A glutamate on one of the target's helices sits at the heart of this site, where the starting nanobody meets it with an arginine and two aliphatic side chains. The target is a protein kinase domain-containing protein from Euteleostomi, and the sequence may cover just one domain.

Target: MLPIRWMPPESIMYRKFTTESDVWSLGVVLWEIFTYGKQPWYQLSNNEVIECITQGRVLQRPRTCPKEVYDLMLGCWQREPHMRLHIKEIYSLLQNLAKASPVYLDILG

Starting nanobody: QLQLVESGGGLVQAGGSMRLSCAASRNDNILRMGWHRQAPGKQRELVAKIVAEDAYYADSVKGRFTISRDNTKNTVYLQMNSLKVEDTAVYYCAALLYGSISYYWGQGTQVTVSS

Co-folded model of the target and the binder:
Amino acid sequence: MLPIRWMPPESIMYRKFTTESDVWSLGVVLWEIFTYGKQPWYQLSNNEVIECITQGRVLQRPRTCPKEVYDLMLGCWQREPHMRLHIKEIYSLLQNLAKASPVYLDILG
Amino acid sequence: QLQLVESGGGLVQAGGSMRLSCAASRNDNILRMGWHRQAPGKQRELVAKIVAEDAYYADSVKGRFTISRDNTKNTVYLQMNSLKVEDTAVYYCAALLYGSISYYWGQGTQVTVSS
């Protein structure tokens, strides 16, 4: 069974798996962390999730997730793969967020 | 608001060279700058981007195009060599801003490569 709830549109539709698709999945893992382990799209069936992702919908901001962290998730979930955050950019953004708000360090680690 | 202004486009013969420039109106919070292009009837595609200090290129332009940045002028350049007719497109400068993770686009500059 494919992990469709962690997959970007191009992986679902075209079976493309790239560094850019890994970045999307990283965003979903970050979302899981800030929901304390909820399944992505937990209210939807697999078919409903496939439709949501392919139509360009993304996971909602968790209640505990600061706006700046959610913006980072949105940067991972850009529809066009080349528009997504690069891993070096994600690293830099997370370092800056950790300096500004140490609470994220406790959650991450 | 951030404004991106492209310049340097125009008509060039196949095999020729052209240099595009994109000046950003502000320097704050720009995470990435790059170039995209849209040929008639096609979707906009990445041409080149600078992430941190590393350049990344579409396969179709590797070895022919070079992206560079002048941080003192808030300007990114695209040096295009060995131009082909299929490089004909509107070229857009794009910037990704830190914070809101929003892309900003220039108005585009036409590049036409004649045979």

All structures and outcomes here are computed predictions rather than measurements, and real binding may differ. Numbering runs sequentially along each chain, without an antibody scheme. Each mutant is made from, and compared with, the working design: the best nanobody so far.

## Mutant 1: position 32

R to H at position 32, in CDR1, ranks lower. The arginine forms a salt bridge with target E89 and hydrogen bonds to the backbone of target H82 and R84. With histidine, the binder cannot be placed reliably, probably because the shorter, mostly neutral ring cannot span these partners.

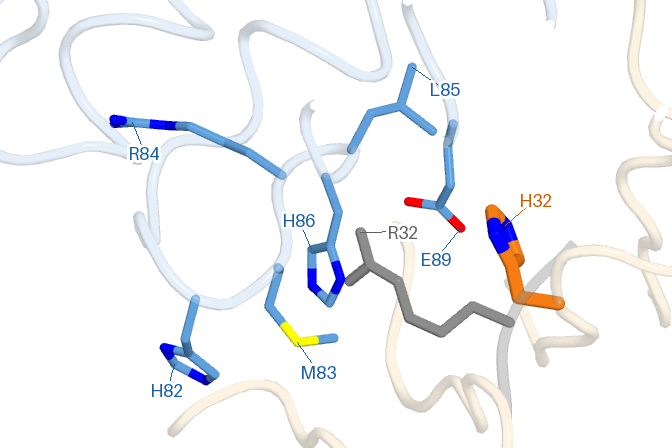
R to H at position 32, with the old side chain gray, the new one orange, and target residues including H82, R84 and E89 blue. Throughout, dashed lines are the polar contacts of just the one model drawn; the discussion ignores those that don't recur across predictions.

## Mutant 2: position 96

L to Q at position 96, in CDR3, is far inferior by the score. The leucine only grazes target L85 and E89, yet the mutant's docking becomes uncertain. Such light contacts do not explain the loss; the leucine may support the loop's shape.

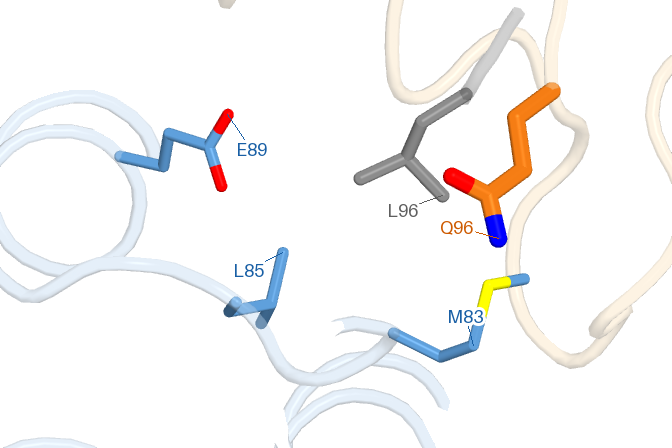
L to Q at position 96, with target M83, L85 and E89.

## Mutant 3: position 52

A to E at position 52, in CDR2, ranks higher and joins the working design. Alanine has no steady partner, whereas glutamate lies against target K88 and hydrogen bonds to target S92. Its length probably helps, and its charge may suit the lysine.

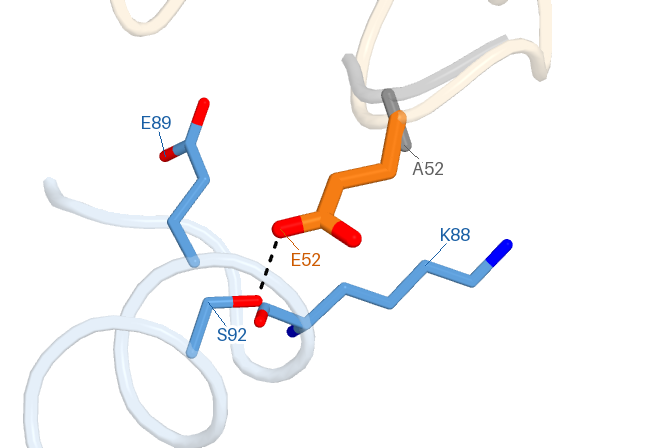
A to E at position 52, with target K88, E89 and S92.

## Mutant 4: positions 31 and 56

L to Y at position 31 (CDR1) with Y to H at position 56 (CDR2) ranks far lower. Beforehand, the leucine rests on target E89, while the tyrosine packs against and hydrogen bonds to target H86. Afterwards, no dependable arrangement emerges, and either mutation could be responsible.

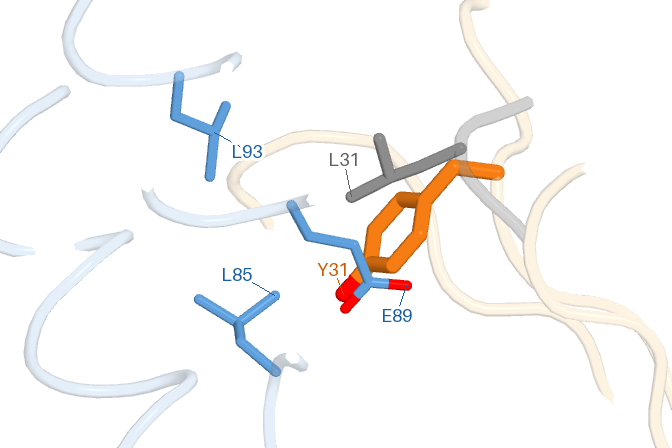
L to Y at position 31, with target L85, E89 and L93.

## Mutant 5: positions 32 and 103

Combining R to Y at position 32 with Y to L at position 103, in CDR3, is far inferior by the score. Binder Y103 normally lies against target M83 and hydrogen bonds to its backbone. The mutant lacks both that hydroxyl and the arginine's charge, and its placement is unresolved.

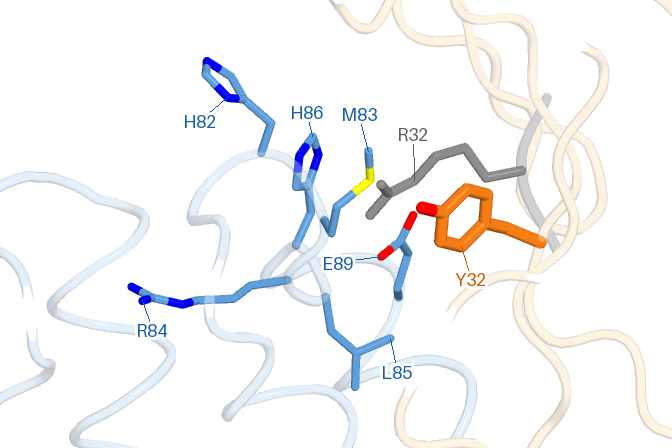
R to Y at position 32, with target H82 through H86 and E89.

## Mutant 6: positions 32 and 103

R to Y at position 32 with Y to F at position 103 also ranks far lower. Phenylalanine preserves a ring that could cover target M83, but the complex remains uncertain. The ring is apparently not enough with both the hydroxyl and the arginine gone.

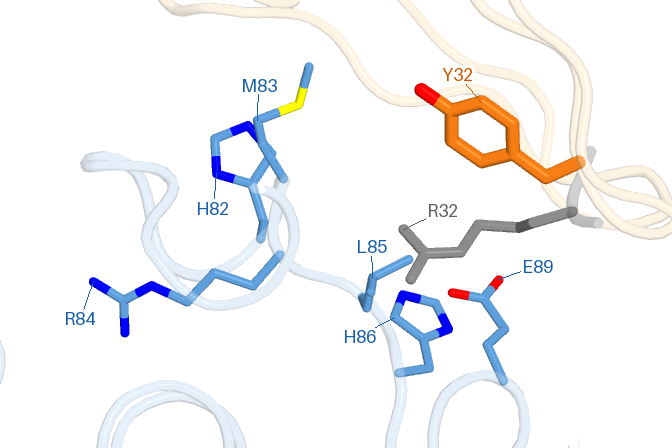
R to Y at position 32, with target residues including H82, R84 and E89.

## Mutant 7: position 103

On its own, Y to T at position 103 ranks far lower. The binder has no reliable placement even with its R32 intact. Threonine has a hydroxyl, but is probably too short to reach the backbone of target M83 or cover its side chain.

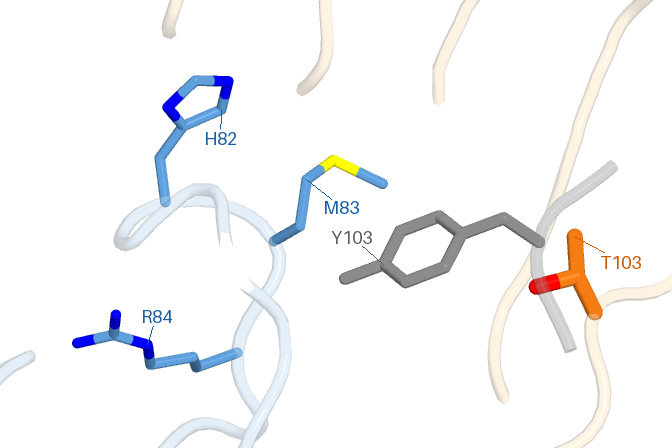
Y to T at position 103, with target H82, M83 and R84.

## Mutant 8: position 103

Y to N at position 103 is likewise far inferior by the score, and the docking is again doubtful. Asparagine can donate hydrogen bonds but lacks tyrosine's reach and broad face, suggesting that polarity alone does not satisfy target M83.

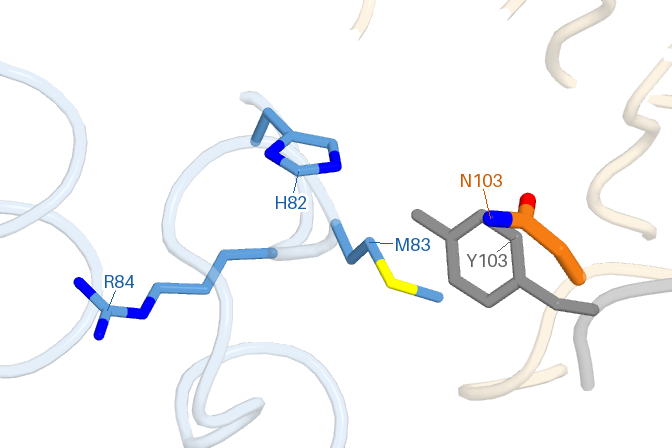
Y to N at position 103, laid onto the earlier design's pose, with target H82, M83 and R84.

## Mutant 9: position 99

With G to E at position 99, in CDR3, the mutant ranks higher and becomes the working design. Both residues merely brush target D71, so direct contact does not explain the gain. Binder I101 picks up packing against target L93, which may mean that replacing the flexible glycine settles the loop.

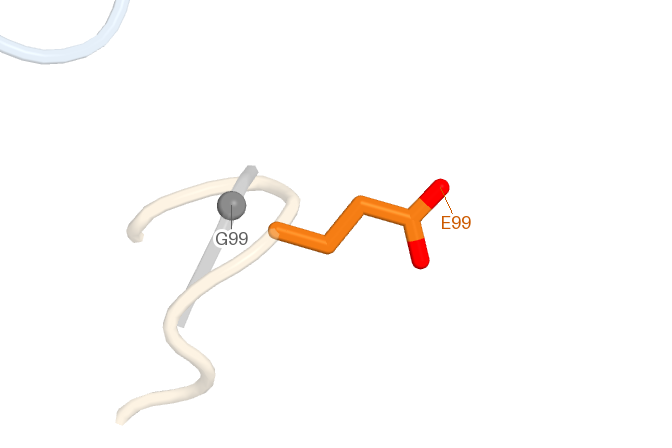
G to E at position 99, with no target residue close enough to draw.

## Mutant 10: position 101

I to H at position 101, in CDR3, ranks lower. Isoleucine packs against target D71, L85 and L93. Histidine keeps the first two, trades L93 for target L72 and hydrogen bonds to the D71 backbone. Elsewhere, binder R32 loses its bond to target H82, and binder Y98 leaves target N96. This leucine-rich patch seems to prefer a nonpolar partner to an extra hydrogen bond.

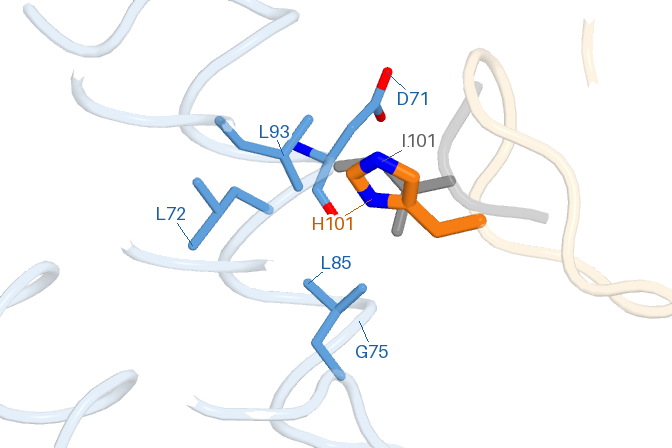
I to H at position 101, with target D71, L72, G75, L85 and L93.

## Mutant 11: positions 98 and 100

Together, Y to Q at position 98 and S to H at position 100 are superior by the score, and both CDR3 mutations are kept. Glutamine retains the tyrosine's contact with target L93 but gives up target N96. Histidine hydrogen bonds to target D71, which serine hardly reaches. That bond is a plausible source of the gain, though neither mutation is tested alone.

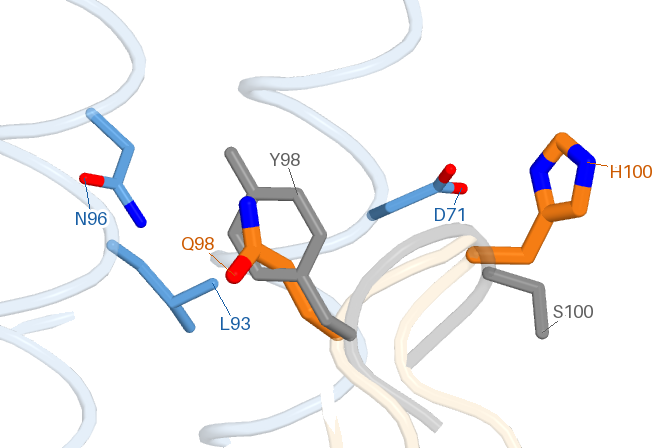
Y to Q at position 98 and S to H at position 100, with target D71, L93 and N96.

## Mutant 12: position 32

As a single mutation, R to Y at position 32 ranks far lower. No trustworthy complex is predicted, even with binder Y103 present. Like histidine, tyrosine presumably cannot pair with target E89 while bonding to the backbone of target H82 and R84.

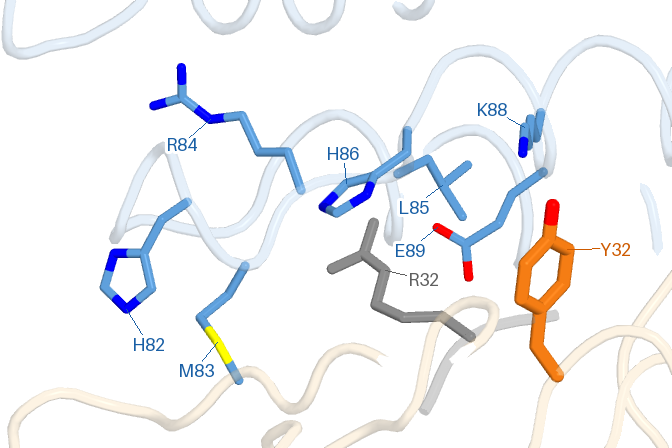
R to Y at position 32, with target H82 through H86, K88 and E89.

## Mutant 13: position 51

V to Y at position 51, in CDR2, ranks about the same, so valine stays. Valine touches target H86, K88 and E89; tyrosine keeps the last two. Target H86 gains hydrogen bonds from binder R32 and K49 but loses the one from binder Y56. Binder R32 also loses its bond to target H82, and binder E52 its packing against target K88. These shifts appear to cancel.

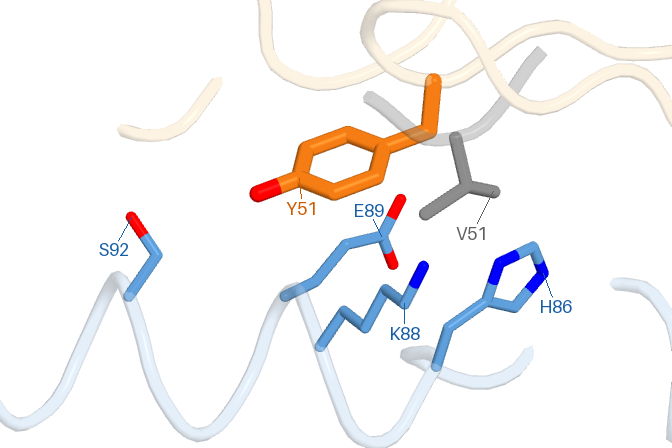
V to Y at position 51, with target H86, K88, E89 and S92.

## Mutant 14: position 52

E to V at position 52 is roughly level by the score, and glutamate stays. Either residue packs against target K88, although binder V51 loses that contact in the mutant. Reaching the lysine, which alanine does not steadily do, may therefore matter more than charge.

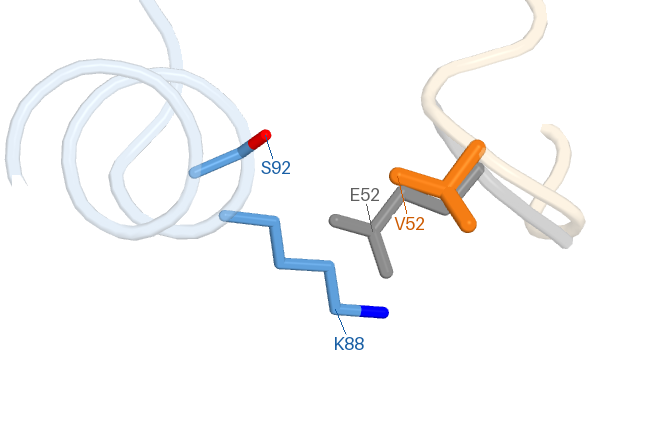
E to V at position 52, with target K88 and S92.

## Mutant 15: positions 31 and 49

L to I at position 31 with K to L at position 49, in CDR2, is inferior by the score. Isoleucine keeps the contacts with target E89 and L93, and position 49 stays marginal. The losses lie elsewhere: binder R32 and Y56 lose hydrogen bonds to target H82 and H86 respectively, and binder V51 leaves target K88. Either mutation might be disturbing its neighbours.

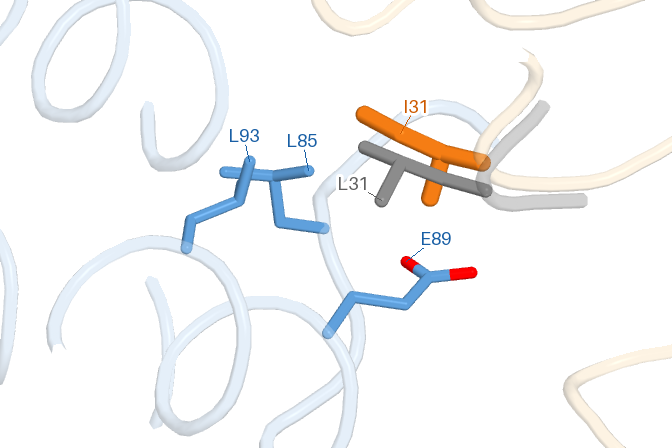
L to I at position 31, with target L85, E89 and L93.

## Mutant 16: position 51

V to H at position 51 leaves the ranking essentially unchanged and is not adopted. Like tyrosine, histidine keeps target K88 and E89, while binder R32 and K49 gain hydrogen bonds to target H86. In apparent exchange, binder L31, R32 and E52 lose contacts with target E89, H82 and K88 respectively.

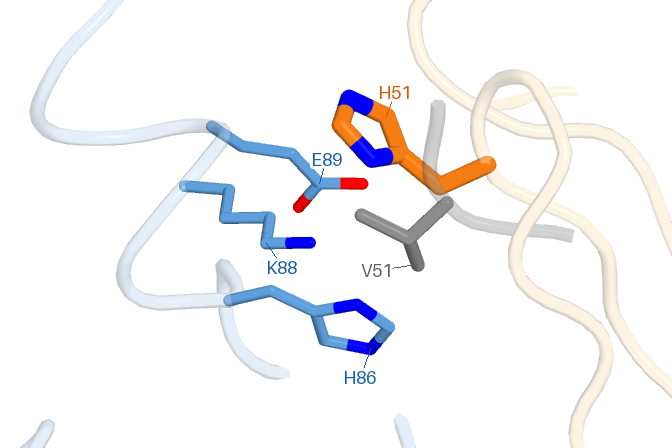
V to H at position 51, with target H86, K88 and E89.

## The resulting design

Mutant 11 is the best overall, carrying A to E at position 52, Y to Q at position 98, G to E at position 99 and S to H at position 100. It ranks far higher than the start, and its interface is predicted with moderate confidence.

Final nanobody: QLQLVESGGGLVQAGGSMRLSCAASRNDNILRMGWHRQAPGKQRELVAKIVEEDAYYADSVKGRFTISRDNTKNTVYLQMNSLKVEDTAVYYCAALLQEHISYYWGQGTQVTVSS

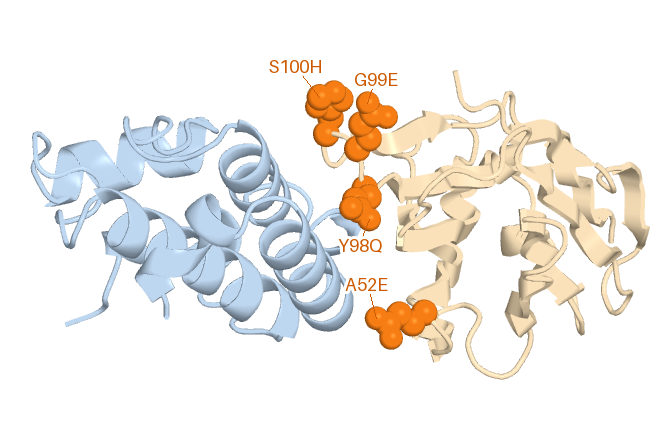
The whole final complex, with the target pale blue, the binder pale orange and the side chains that differ from the start as orange spheres.

## What this target wants

The predictions favor arginine at binder position 32, linking target E89 to the backbone of H82 and R84, and tyrosine at 103, offering target M83 both a ring and a hydrogen bond. In CDR3 they also favor leucine at 96, glutamate over glycine at 99, and nonpolar isoleucine at 101 against target L85 and L93. Binder Q98 and H100 are favored as a pair, facing target L93 and D71.

In CDR2, position 52 appears to need a side chain that reaches target K88, with glutamate and valine both serving, while 51 accepts valine, tyrosine or histidine. Binder D54 forms a salt bridge with target K88, and framework L46 and W105 cover target H82 and M83, though none of these three is varied.

The mutations to avoid are histidine or tyrosine at 32, short polar residues at 103, glutamine at 96 and histidine at 101. Binder L31, K49 and Y56 are changed only in pairs, both of which rank lower, so keeping them is the cautious choice.